The binder covers a mostly helical surface of a DUF4214 domain-containing protein from an unclassified Caulobacter. Leucine, alanine and aromatic side chains lie there among charged and polar ones, and short loops border the helices. The binder is an antibody Fv with a heavy and a light chain, each numbered sequentially from its first residue. All structures and binding changes described here are predictions from a computational model, not experimental observations.

Target sequence: MTAGDRFIQSAPLKARFRDAHERRAYQRALEVARRIVDDPSLLEKGRAFLDRFVKDDPRQRRGYALWIETLRLEPEQVVRLLIADDEQGAFLRETAPVFTTISPDMARQLTSRSA

Starting design: VH: EVKLHQSGAELVNPGASVKISCKAPGYTFNFHMTEWVKQRPGHGLEWIGEILPGYGIKNYNEKFKDKATFTADTSSNTAYMQLSSLTSDDSAVYYCAKFQEGYWGQGTTVTVSS VL: DIELTQSPSSMYASLGERVTITCKASQDISNLLNWFQQKPGKSPKTLIYHEDILADGVPSRFSGSGSGQDYSLIISSLEFEDMGIYYCLQYDGRTQTFGGGTKLELK

In silico complex, binder last:
Amino acid sequence: MTAGDRFIQSAPLKARFRDAHERRAYQRALEVARRIVDDPSLLEKGRAFLDRFVKDDPRQRRGYALWIETLRLEPEQVVRLLIADDEQGAFLRETAPVFTTISPDMARQLTSRSA
Amino acid sequence: EVKLHQSGAELVNPGASVKISCKAPGYTFNFHMTEWVKQRPGHGLEWIGEILPGYGIKNYNEKFKDKATFTADTSSNTAYMQLSSLTSDDSAVYYCAKFQEGYWGQGTTVTVSS
Amino acid sequence: DIELTQSPSSMYASLGERVTITCKASQDISNLLNWFQQKPGKSPKTLIYHEDILADGVPSRFSGSGSGQDYSLIISSLEFEDMGIYYCLQYDGRTQTFGGGTKLELK
Repeated sequence: MTAGDRFIQSAPLKARFRDAHERRAYQRALEVARRIVDDPSLLEKGRAFLDRFVKDDPRQRRGYALWIETLRLEPEQVVRLLIADDEQGAFLRETAPVFTTISPDMARQLTSRSA
Repeated sequence: EVKLHQSGAELVNPGASVKISCKAPGYTFNFHMTEWVKQRPGHGLEWIGEILPGYGIKNYNEKFKDKATFTADTSSNTAYMQLSSLTSDDSAVYYCAKFQEGYWGQGTTVTVSS
Repeated sequence: DIELTQSPSSMYASLGERVTITCKASQDISNLLNWFQQKPGKSPKTLIYHEDILADGVPSRFSGSGSGQDYSLIISSLEFEDMGIYYCLQYDGRTQTFGGGTKLELK
């Protein structure tokens, strides 16, 4: 049982969703959070994604600004915000950079566990 | 229009504490950091630190770690900074801000008398 | 801490003149830099976000440029209302830091 597994097991998680799309997005965010706890260097990959693909797009300025603020925090705090059941958590998930790749097989597995 | 409203001026004795308030609109109170900034007369701006209200997450400039304490009250959309053990070097105008939204408070003047 | 060195610390300029204020960081800050203007007795006002994005309501004569460690605020044609003190702020580091300021006065 990894540190990431323990983090997810003890965290207050979002339980109610408007539709299946939102639920699947949240499950992907949980897996991202788990991996970041196990390997905080993934936050550097997310920062690189923001710098390369997001920072110069005026249409993404609000998400970029919030993510840059968030990435100044300790890794555990970053993931706590990413999975939070509130309006800021939802916006962070909606605008999140790529931290790591989740395979279609893993995404399917995560959905089966939440059902 | 001023988006962040701060408490009024303070005249205090050395060794005392003061607590400065910063009220934000509800739609932004928990979004983005609330920053605290010091400006002594004739000096530039100095970053004291920040708080993410609602989560209680705080980040202090090491220089101010033993001087400033941040708190927040989500029910009133108000952030606070307490300054302790005041000396003449603490006499300044203090601002709250949300840098990435471009919001600044009107400033709170603290004067530490001898 | 990331240091920001502004140049010049003060200057005089004439109406209509092109003004350039520089901000040099002690390390690459990836364009994570804002510019503020402060007039006497007033709170700072945000001019520029993220190196070159103009804040709402700021006149188009203001612009930002730069990358890496070297950044500039440019006023293409100085107006009387532009007098004041200008500050840069970096937000790449855990500790955010301001430059020392540049006082701009009418010649």

Each variant is made from the best design so far and compared with it.

## Variant 1: heavy E35N

Heavy E35N leaves predicted binding about the same. Glu35, in CDR-H1, forms a salt bridge with the target's Arg72 but also sits near the like charge of the target's Glu69. The neutral Asn makes no stable contact, while light Tyr91 gains packing and a backbone hydrogen bond with Arg72. Losing an attraction and a repulsion together may roughly cancel out. The starting design stays in place.

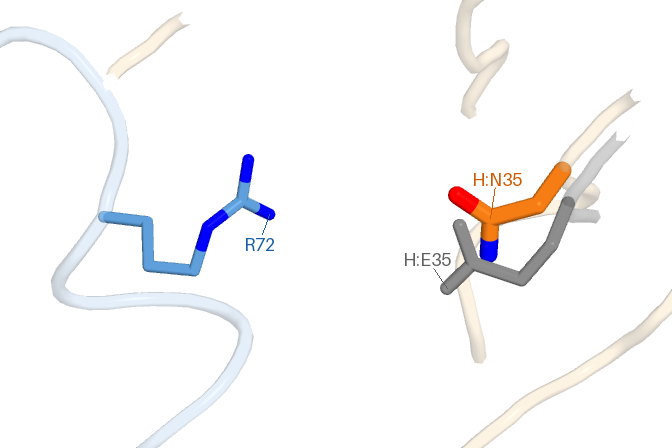
Heavy E35N beside the target's Arg72, with the old side chain in gray, the new one in orange and target residues in blue. Each close-up shows one of several predicted models, with close polar atoms joined by dashes; the text follows the consensus of the predictions, so the two can differ.

## Variant 2: heavy F31T

With heavy F31T, computed binding goes down sharply. Phe31, in CDR-H1, rests against the target's Glu87, Gln88 and Phe91. With Thr there, the model cannot place the binder reliably, so there are no new contacts to inspect. The small polar side chain probably cannot cover the patch that the ring spans. Phe31 is kept.

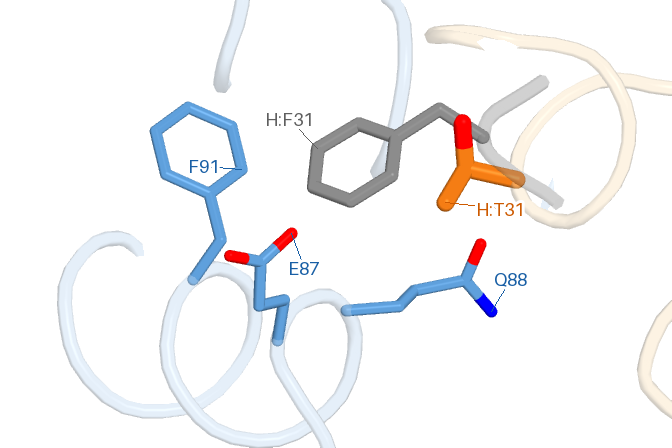
Heavy F31T with the target's Glu87, Gln88 and Phe91.

## Variant 3: heavy H32I

Heavy H32I is predicted to destabilize the complex severely. His32 lies against Ala65, Leu66 and Glu69 on a target helix and hydrogen bonds to Glu69. The Ile variant yields no dependable binding arrangement. Ile branches close to the backbone and may fit this surface less well than a flat ring does. The change is dropped.

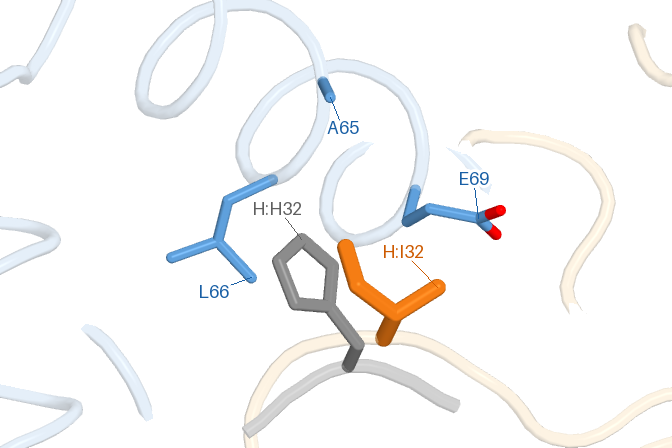
Heavy H32I with the target's Ala65, Leu66 and Glu69.

## Variant 4: heavy F31D and Y55F

The predicted effect of heavy F31D with heavy Y55F is strongly negative. Asp replaces the ring at position 31 with a negative charge near the target's Glu87. Tyr55, in CDR-H2, packs against the target's Arg80, Leu81 and Ala84, with a backbone hydrogen bond to Arg80 and a hydrogen bond to Asp86 that Phe, lacking the hydroxyl, is unlikely to keep.

The position of the binder is again uncertain. Variant 2 suggests that losing Phe31 could be enough, so the cost of Y55F is unknown. Neither change is kept.

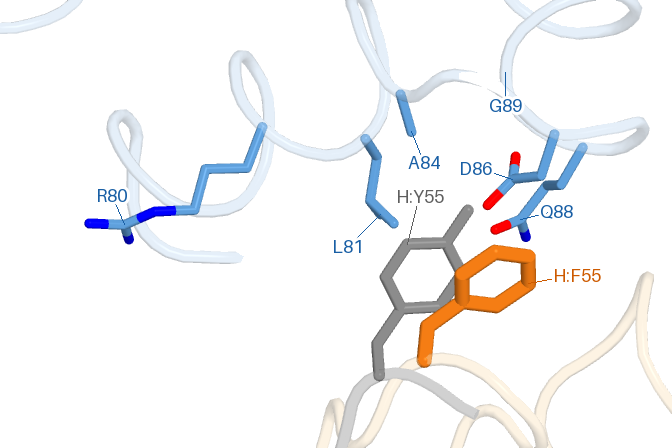
Heavy Y55F with nearby target residues, including Arg80, Leu81, Ala84 and Asp86.

## Variant 5: heavy L52F and I57T

Carrying heavy L52F and I57T, both in CDR-H2, the design is predicted to bind more weakly. Leu52 touches the target's Leu81, and Phe extends that contact to Leu66 and Leu73. Thr57 meets the target's Leu73 and Gln77, as Ile did, but offers less nonpolar surface. Heavy Tyr55 also loses its backbone hydrogen bond to Arg80. The larger ring may shift the loop, or Thr may cover the leucine poorly, and the pair does not separate these explanations. Both changes are set aside.

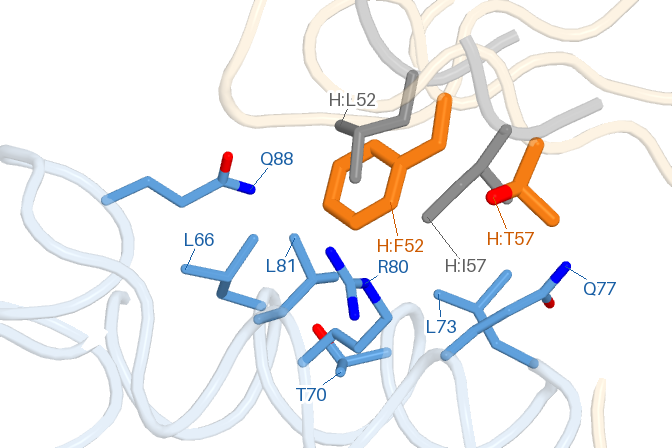
Heavy L52F and I57T among target residues including Leu66, Leu73, Gln77 and Leu81.

## Variant 6: light D92Y

Light D92Y is predicted to stabilize the complex. Asp92, in CDR-L3, only grazes the target's Arg47, and Tyr only grazes Arg47 and Arg72. The clearer differences are next door: light Gly93 and Arg94 gain backbone hydrogen bonds with the target's Arg72, and Arg94 now packs against Glu74.

Tyr may help by seating the loop better. That apparently outweighs the loss of heavy Tyr55's backbone bond to Arg80, and of light His50's packing against the target's Lys55 and hydrogen bond to Tyr64. This becomes the best design so far.

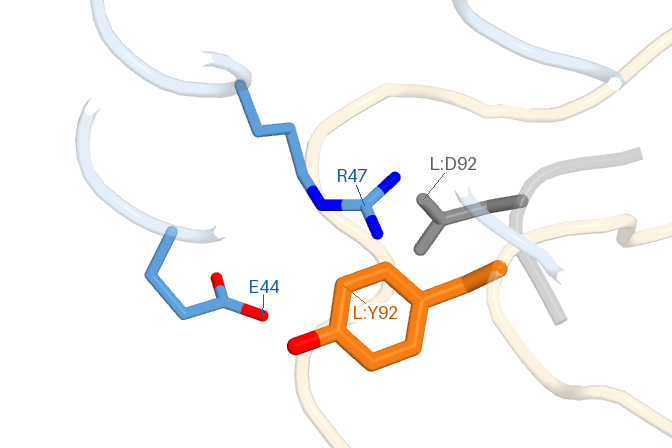
Light D92Y near the target's Glu44 and Arg47.

## Variant 7: light Y49G

Computed binding goes down with light Y49G. This framework position has no lasting contact with the target as either Tyr or Gly, yet the interface shifts. Heavy Phe31 leaves the target's Phe91, and heavy His32 loses its packing against Leu66 and its hydrogen bond to Glu69. Polar contacts gained with the target's Lys55, Arg72 and Arg80 do not appear to compensate. Tyr49 may support the binding loops from behind, and it is retained.

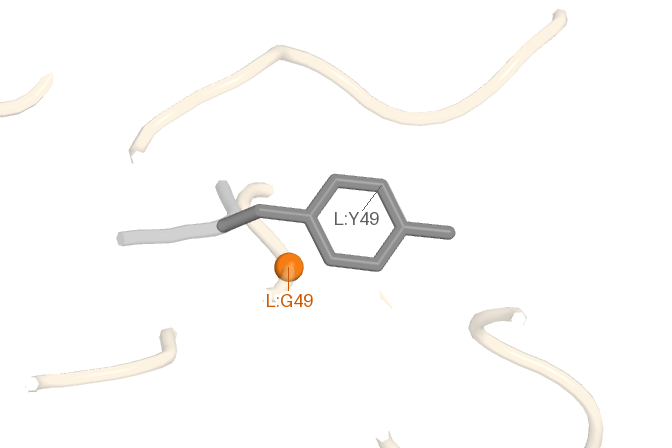
Light Y49G, with the old binder laid onto the new pose and no target residue close enough to be drawn.

## Variant 8: light R94L

The light R94L variant is predicted to bind more weakly. Arg94, in CDR-L3, packs against the target's Glu74 and forms a salt bridge with it. Leu keeps only the backbone hydrogen bond to Arg72. Light Tyr91 and Ile53 pick up contacts elsewhere, while heavy Tyr55 slips off the target's Ala84. The likeliest cause of the decline is the lost charge pairing, which a nonpolar side chain cannot replace. Arg94 stays.

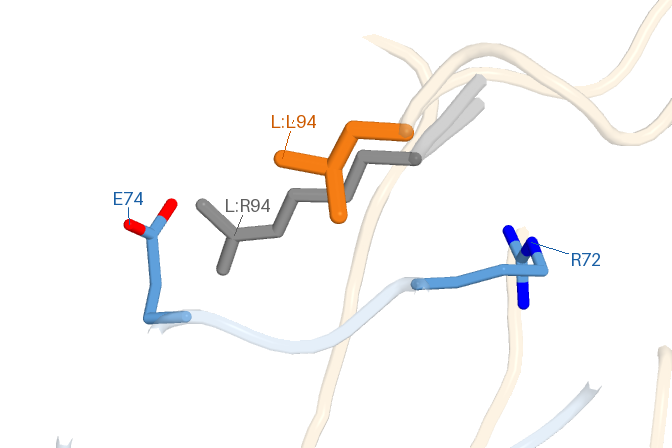
Light R94L with the target's Arg72 and Glu74.

## Variant 9: heavy H32F

For heavy H32F, the predicted effect is positive. Phe gives up the hydrogen bond from His to the target's Glu69, but still packs against Ala65, Leu66 and Glu69 and now reaches Arg62. Light Ile53 also gains contact with the target's Lys55, and light Tyr91 a backbone hydrogen bond with Arg72.

Taken with the Ile result, this suggests that the site favors a flat ring, and that neither the hydrogen bond nor hydrophobicity alone is decisive. H32F joins D92Y in the best design so far.

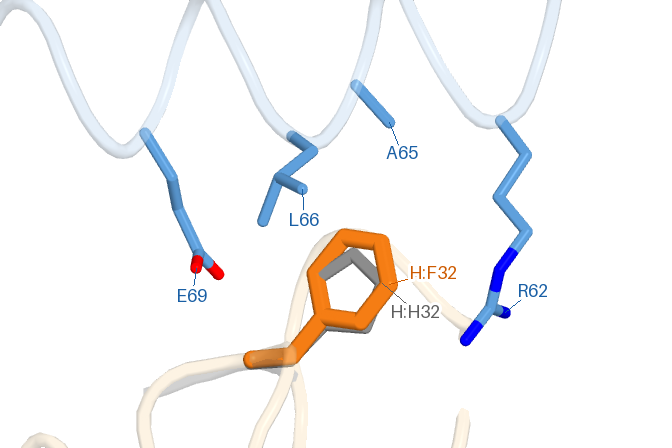
Heavy H32F with the target's Arg62, Ala65, Leu66 and Glu69.

## Variant 10: heavy G54N and light Y91G

Computed binding goes up when heavy G54N is combined with light Y91G. In CDR-H2, Gly54 makes no stable contact, whereas the Asn amide hydrogen bonds to the target's Gln88. In CDR-L3, Tyr91 packs against the target's Ile68 and has a backbone bond with Arg72, whereas Gly only brushes Arg72.

Elsewhere, heavy Phe29 meets the target's Arg62, heavy Gln100 meets Ala65, and the salt bridge from heavy Glu35 to Arg72 firms up. The new hydrogen bond may help, as may the room freed by removing Tyr, but neither change is tested alone. Both are carried forward.

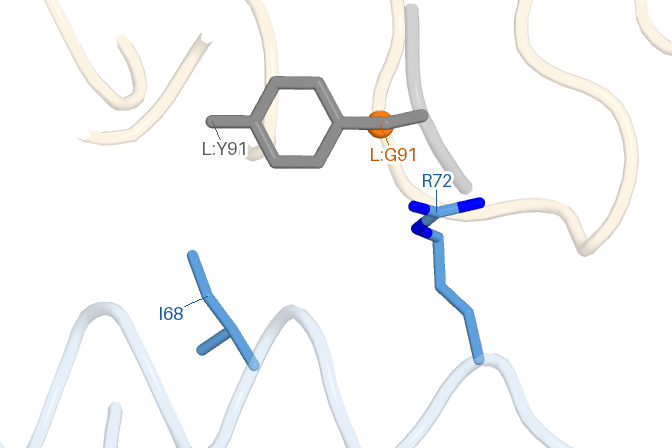
Light Y91G with the target's Ile68 and Arg72.

## Variant 11: heavy N59W

Heavy N59W makes little difference to predicted binding. Asn59, in CDR-H2, lightly touches the target's Arg72 and Leu73, and the much larger Trp finds no lasting contact. Heavy Glu35 loses its salt bridge, and light Arg94 moves from the target's Glu74 to Leu73, close to the like charge of Arg72. Light Gly93 gains a backbone hydrogen bond with Arg72. The contacts do not readily explain why these losses cost so little. The change is not adopted.

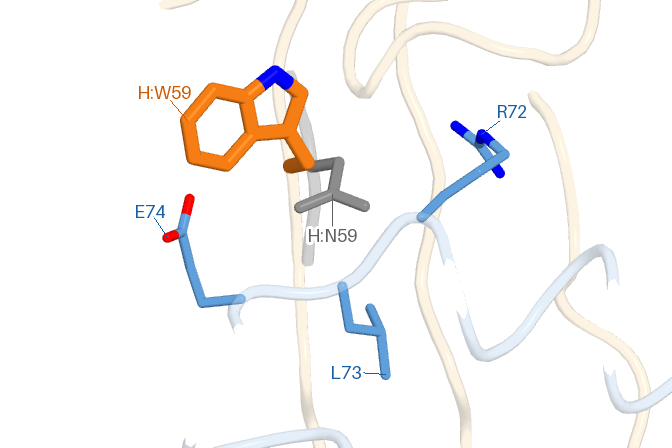
Heavy N59W near the target's Arg72, Leu73 and Glu74.

## Variant 12: light S30G

The predicted effect of light S30G is neutral. Ser30, in CDR-L1, skims the target's Arg47 and Asp51, and Gly skims only Asp51. A side chain so marginal to the interface probably has little to lose. The best design so far is unchanged.

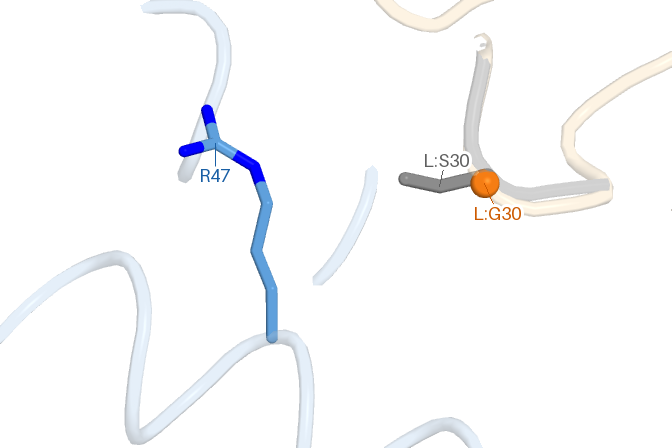
Light S30G near the target's Arg47.

## Variant 13: heavy E35R

Heavy E35R is predicted to destabilize the complex. Reversing the charge swaps the partners: Arg35 forms a salt bridge with the target's Glu69 and sits near the like charge of Arg72. Heavy Phe32 loses its packing against Arg62 and heavy Met33 its packing against Glu69, although light Gly93 gains a backbone bond with Arg72. Since neutral Asn is tolerated in variant 1, the trouble is probably the bulk or positive charge of Arg more than the missing Glu. Glu35 remains.

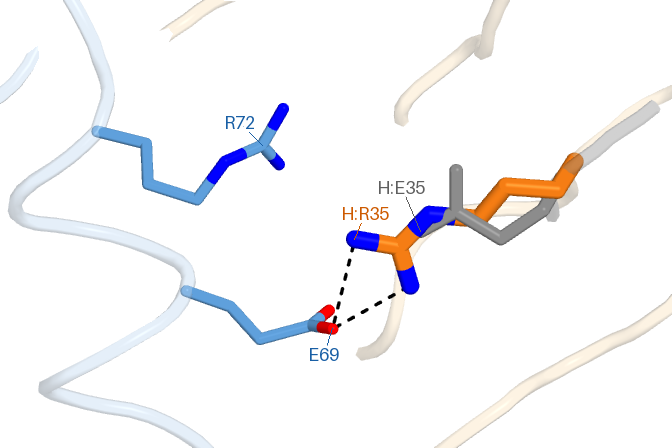
Heavy E35R with the target's Glu69 and Arg72.

## Variant 14: heavy F31S and light D52Y

Together, heavy F31S and light D52Y have a negative predicted effect. By now Phe31 packs against the target's Leu66, Glu87, Gln88 and Phe91 and has a backbone hydrogen bond with Gln88, whereas Ser only grazes Arg62 and Gln88. In CDR-L2, Asp52 pairs with the target's Lys55 while lying near the like charge of Asp56, and Tyr trades both for a hydrogen bond to Asp56.

Heavy Leu52 gains packing against the target's Leu81, but heavy Phe29 and Asn54 lose their contacts with Arg62 and Gln88. The earlier changes at position 31 make the missing ring the main suspect, though D52Y may contribute. Neither is kept.

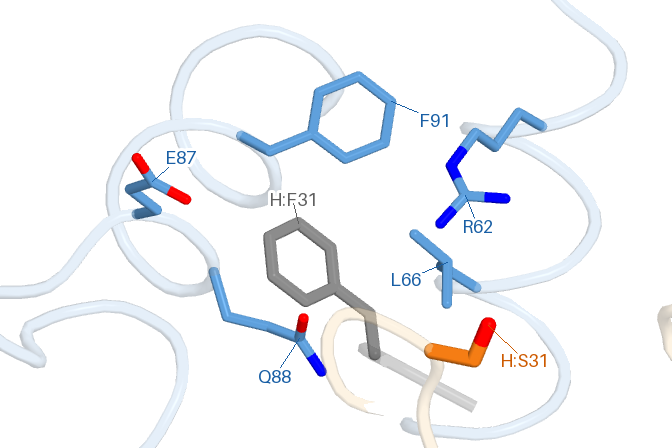
Heavy F31S with the target's Arg62, Leu66, Glu87, Gln88 and Phe91.

## Variant 15: heavy L52T and light Y92W

With heavy L52T and light Y92W, computed binding is essentially unchanged. Leu52 at this stage only brushes the target's Leu73, Leu81 and Gln88, and Thr makes no stable contact. Trp92 packs against the target's Arg47, as Tyr92 now does, which suggests that either ring can serve.

Heavy Ile57 and light Gly91 gain contacts with the target's Leu81 and Arg72, while heavy Phe31 loses its backbone bond to Gln88, heavy Phe32 leaves Arg62 and light Ile53 leaves Lys55. The two changes could be individually neutral or could offset each other. They are not adopted.

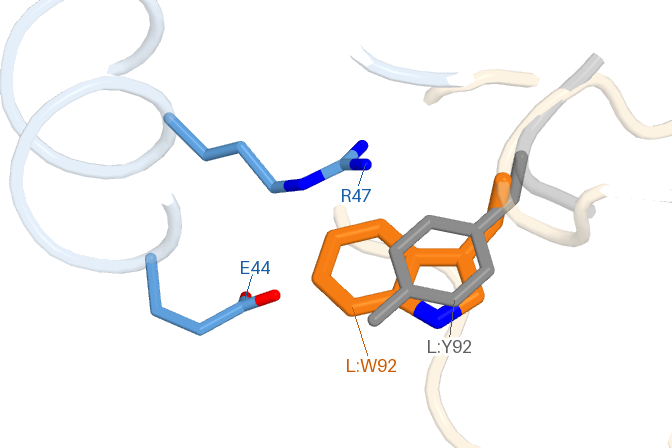
Light Y92W near the target's Glu44 and Arg47.

## The final design

The best design overall is variant 10, which carries heavy H32F and G54N and light Y91G and D92Y. It is predicted to bind far more tightly than the starting design, and its interface is modelled with confidence.

Final design: VH: EVKLHQSGAELVNPGASVKISCKAPGYTFNFFMTEWVKQRPGHGLEWIGEILPNYGIKNYNEKFKDKATFTADTSSNTAYMQLSSLTSDDSAVYYCAKFQEGYWGQGTTVTVSS VL: DIELTQSPSSMYASLGERVTITCKASQDISNLLNWFQQKPGKSPKTLIYHEDILADGVPSRFSGSGSGQDYSLIISSLEFEDMGIYYCLQGYGRTQTFGGGTKLELK

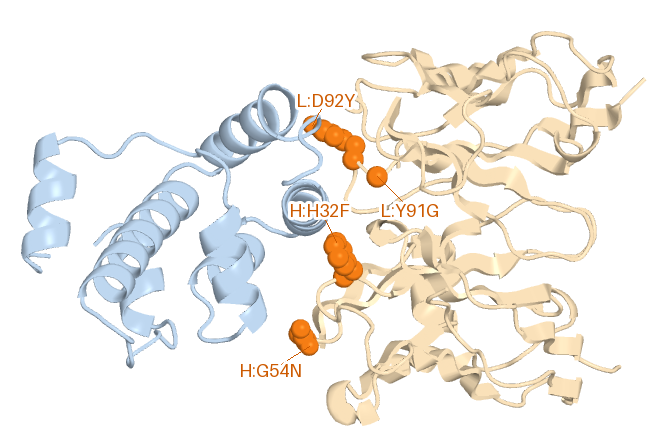
The whole final complex, with the target in pale blue, the binder in pale orange and the side chains that differ from the start as orange spheres.

## What this target wants

The predictions favor aromatic rings at heavy positions 31 and 32. Phe31 covers the target's Leu66, Glu87, Gln88 and Phe91, and Phe32 lies along Arg62, Ala65, Leu66 and Glu69. Nearby, heavy Asn54 and Tyr55 hydrogen bond to the target's Gln88 and Asp86, and heavy Ile57 covers Leu73, though none of these is tested alone.

The target's Arg72 is the polar center of the site, meeting heavy Glu35 and Glu50 and the CDR-L3 backbone. In that loop the predictions favor an aromatic residue at light 92, beside the target's Arg47, and Arg over Leu at light 94, opposite Glu74. Gly at light 91 is favored as a pair with heavy Asn54. Heavy 35 accepts Glu or Asn, while light 30 and heavy 59 tolerate the changes tried without a predicted gain.

The predictions argue against small polar residues at heavy 31, Ile at heavy 32, Arg at heavy 35 and the combination of heavy L52F and I57T. They also argue against replacing light Tyr49 with Gly, even though that framework residue has no steady contact with the target.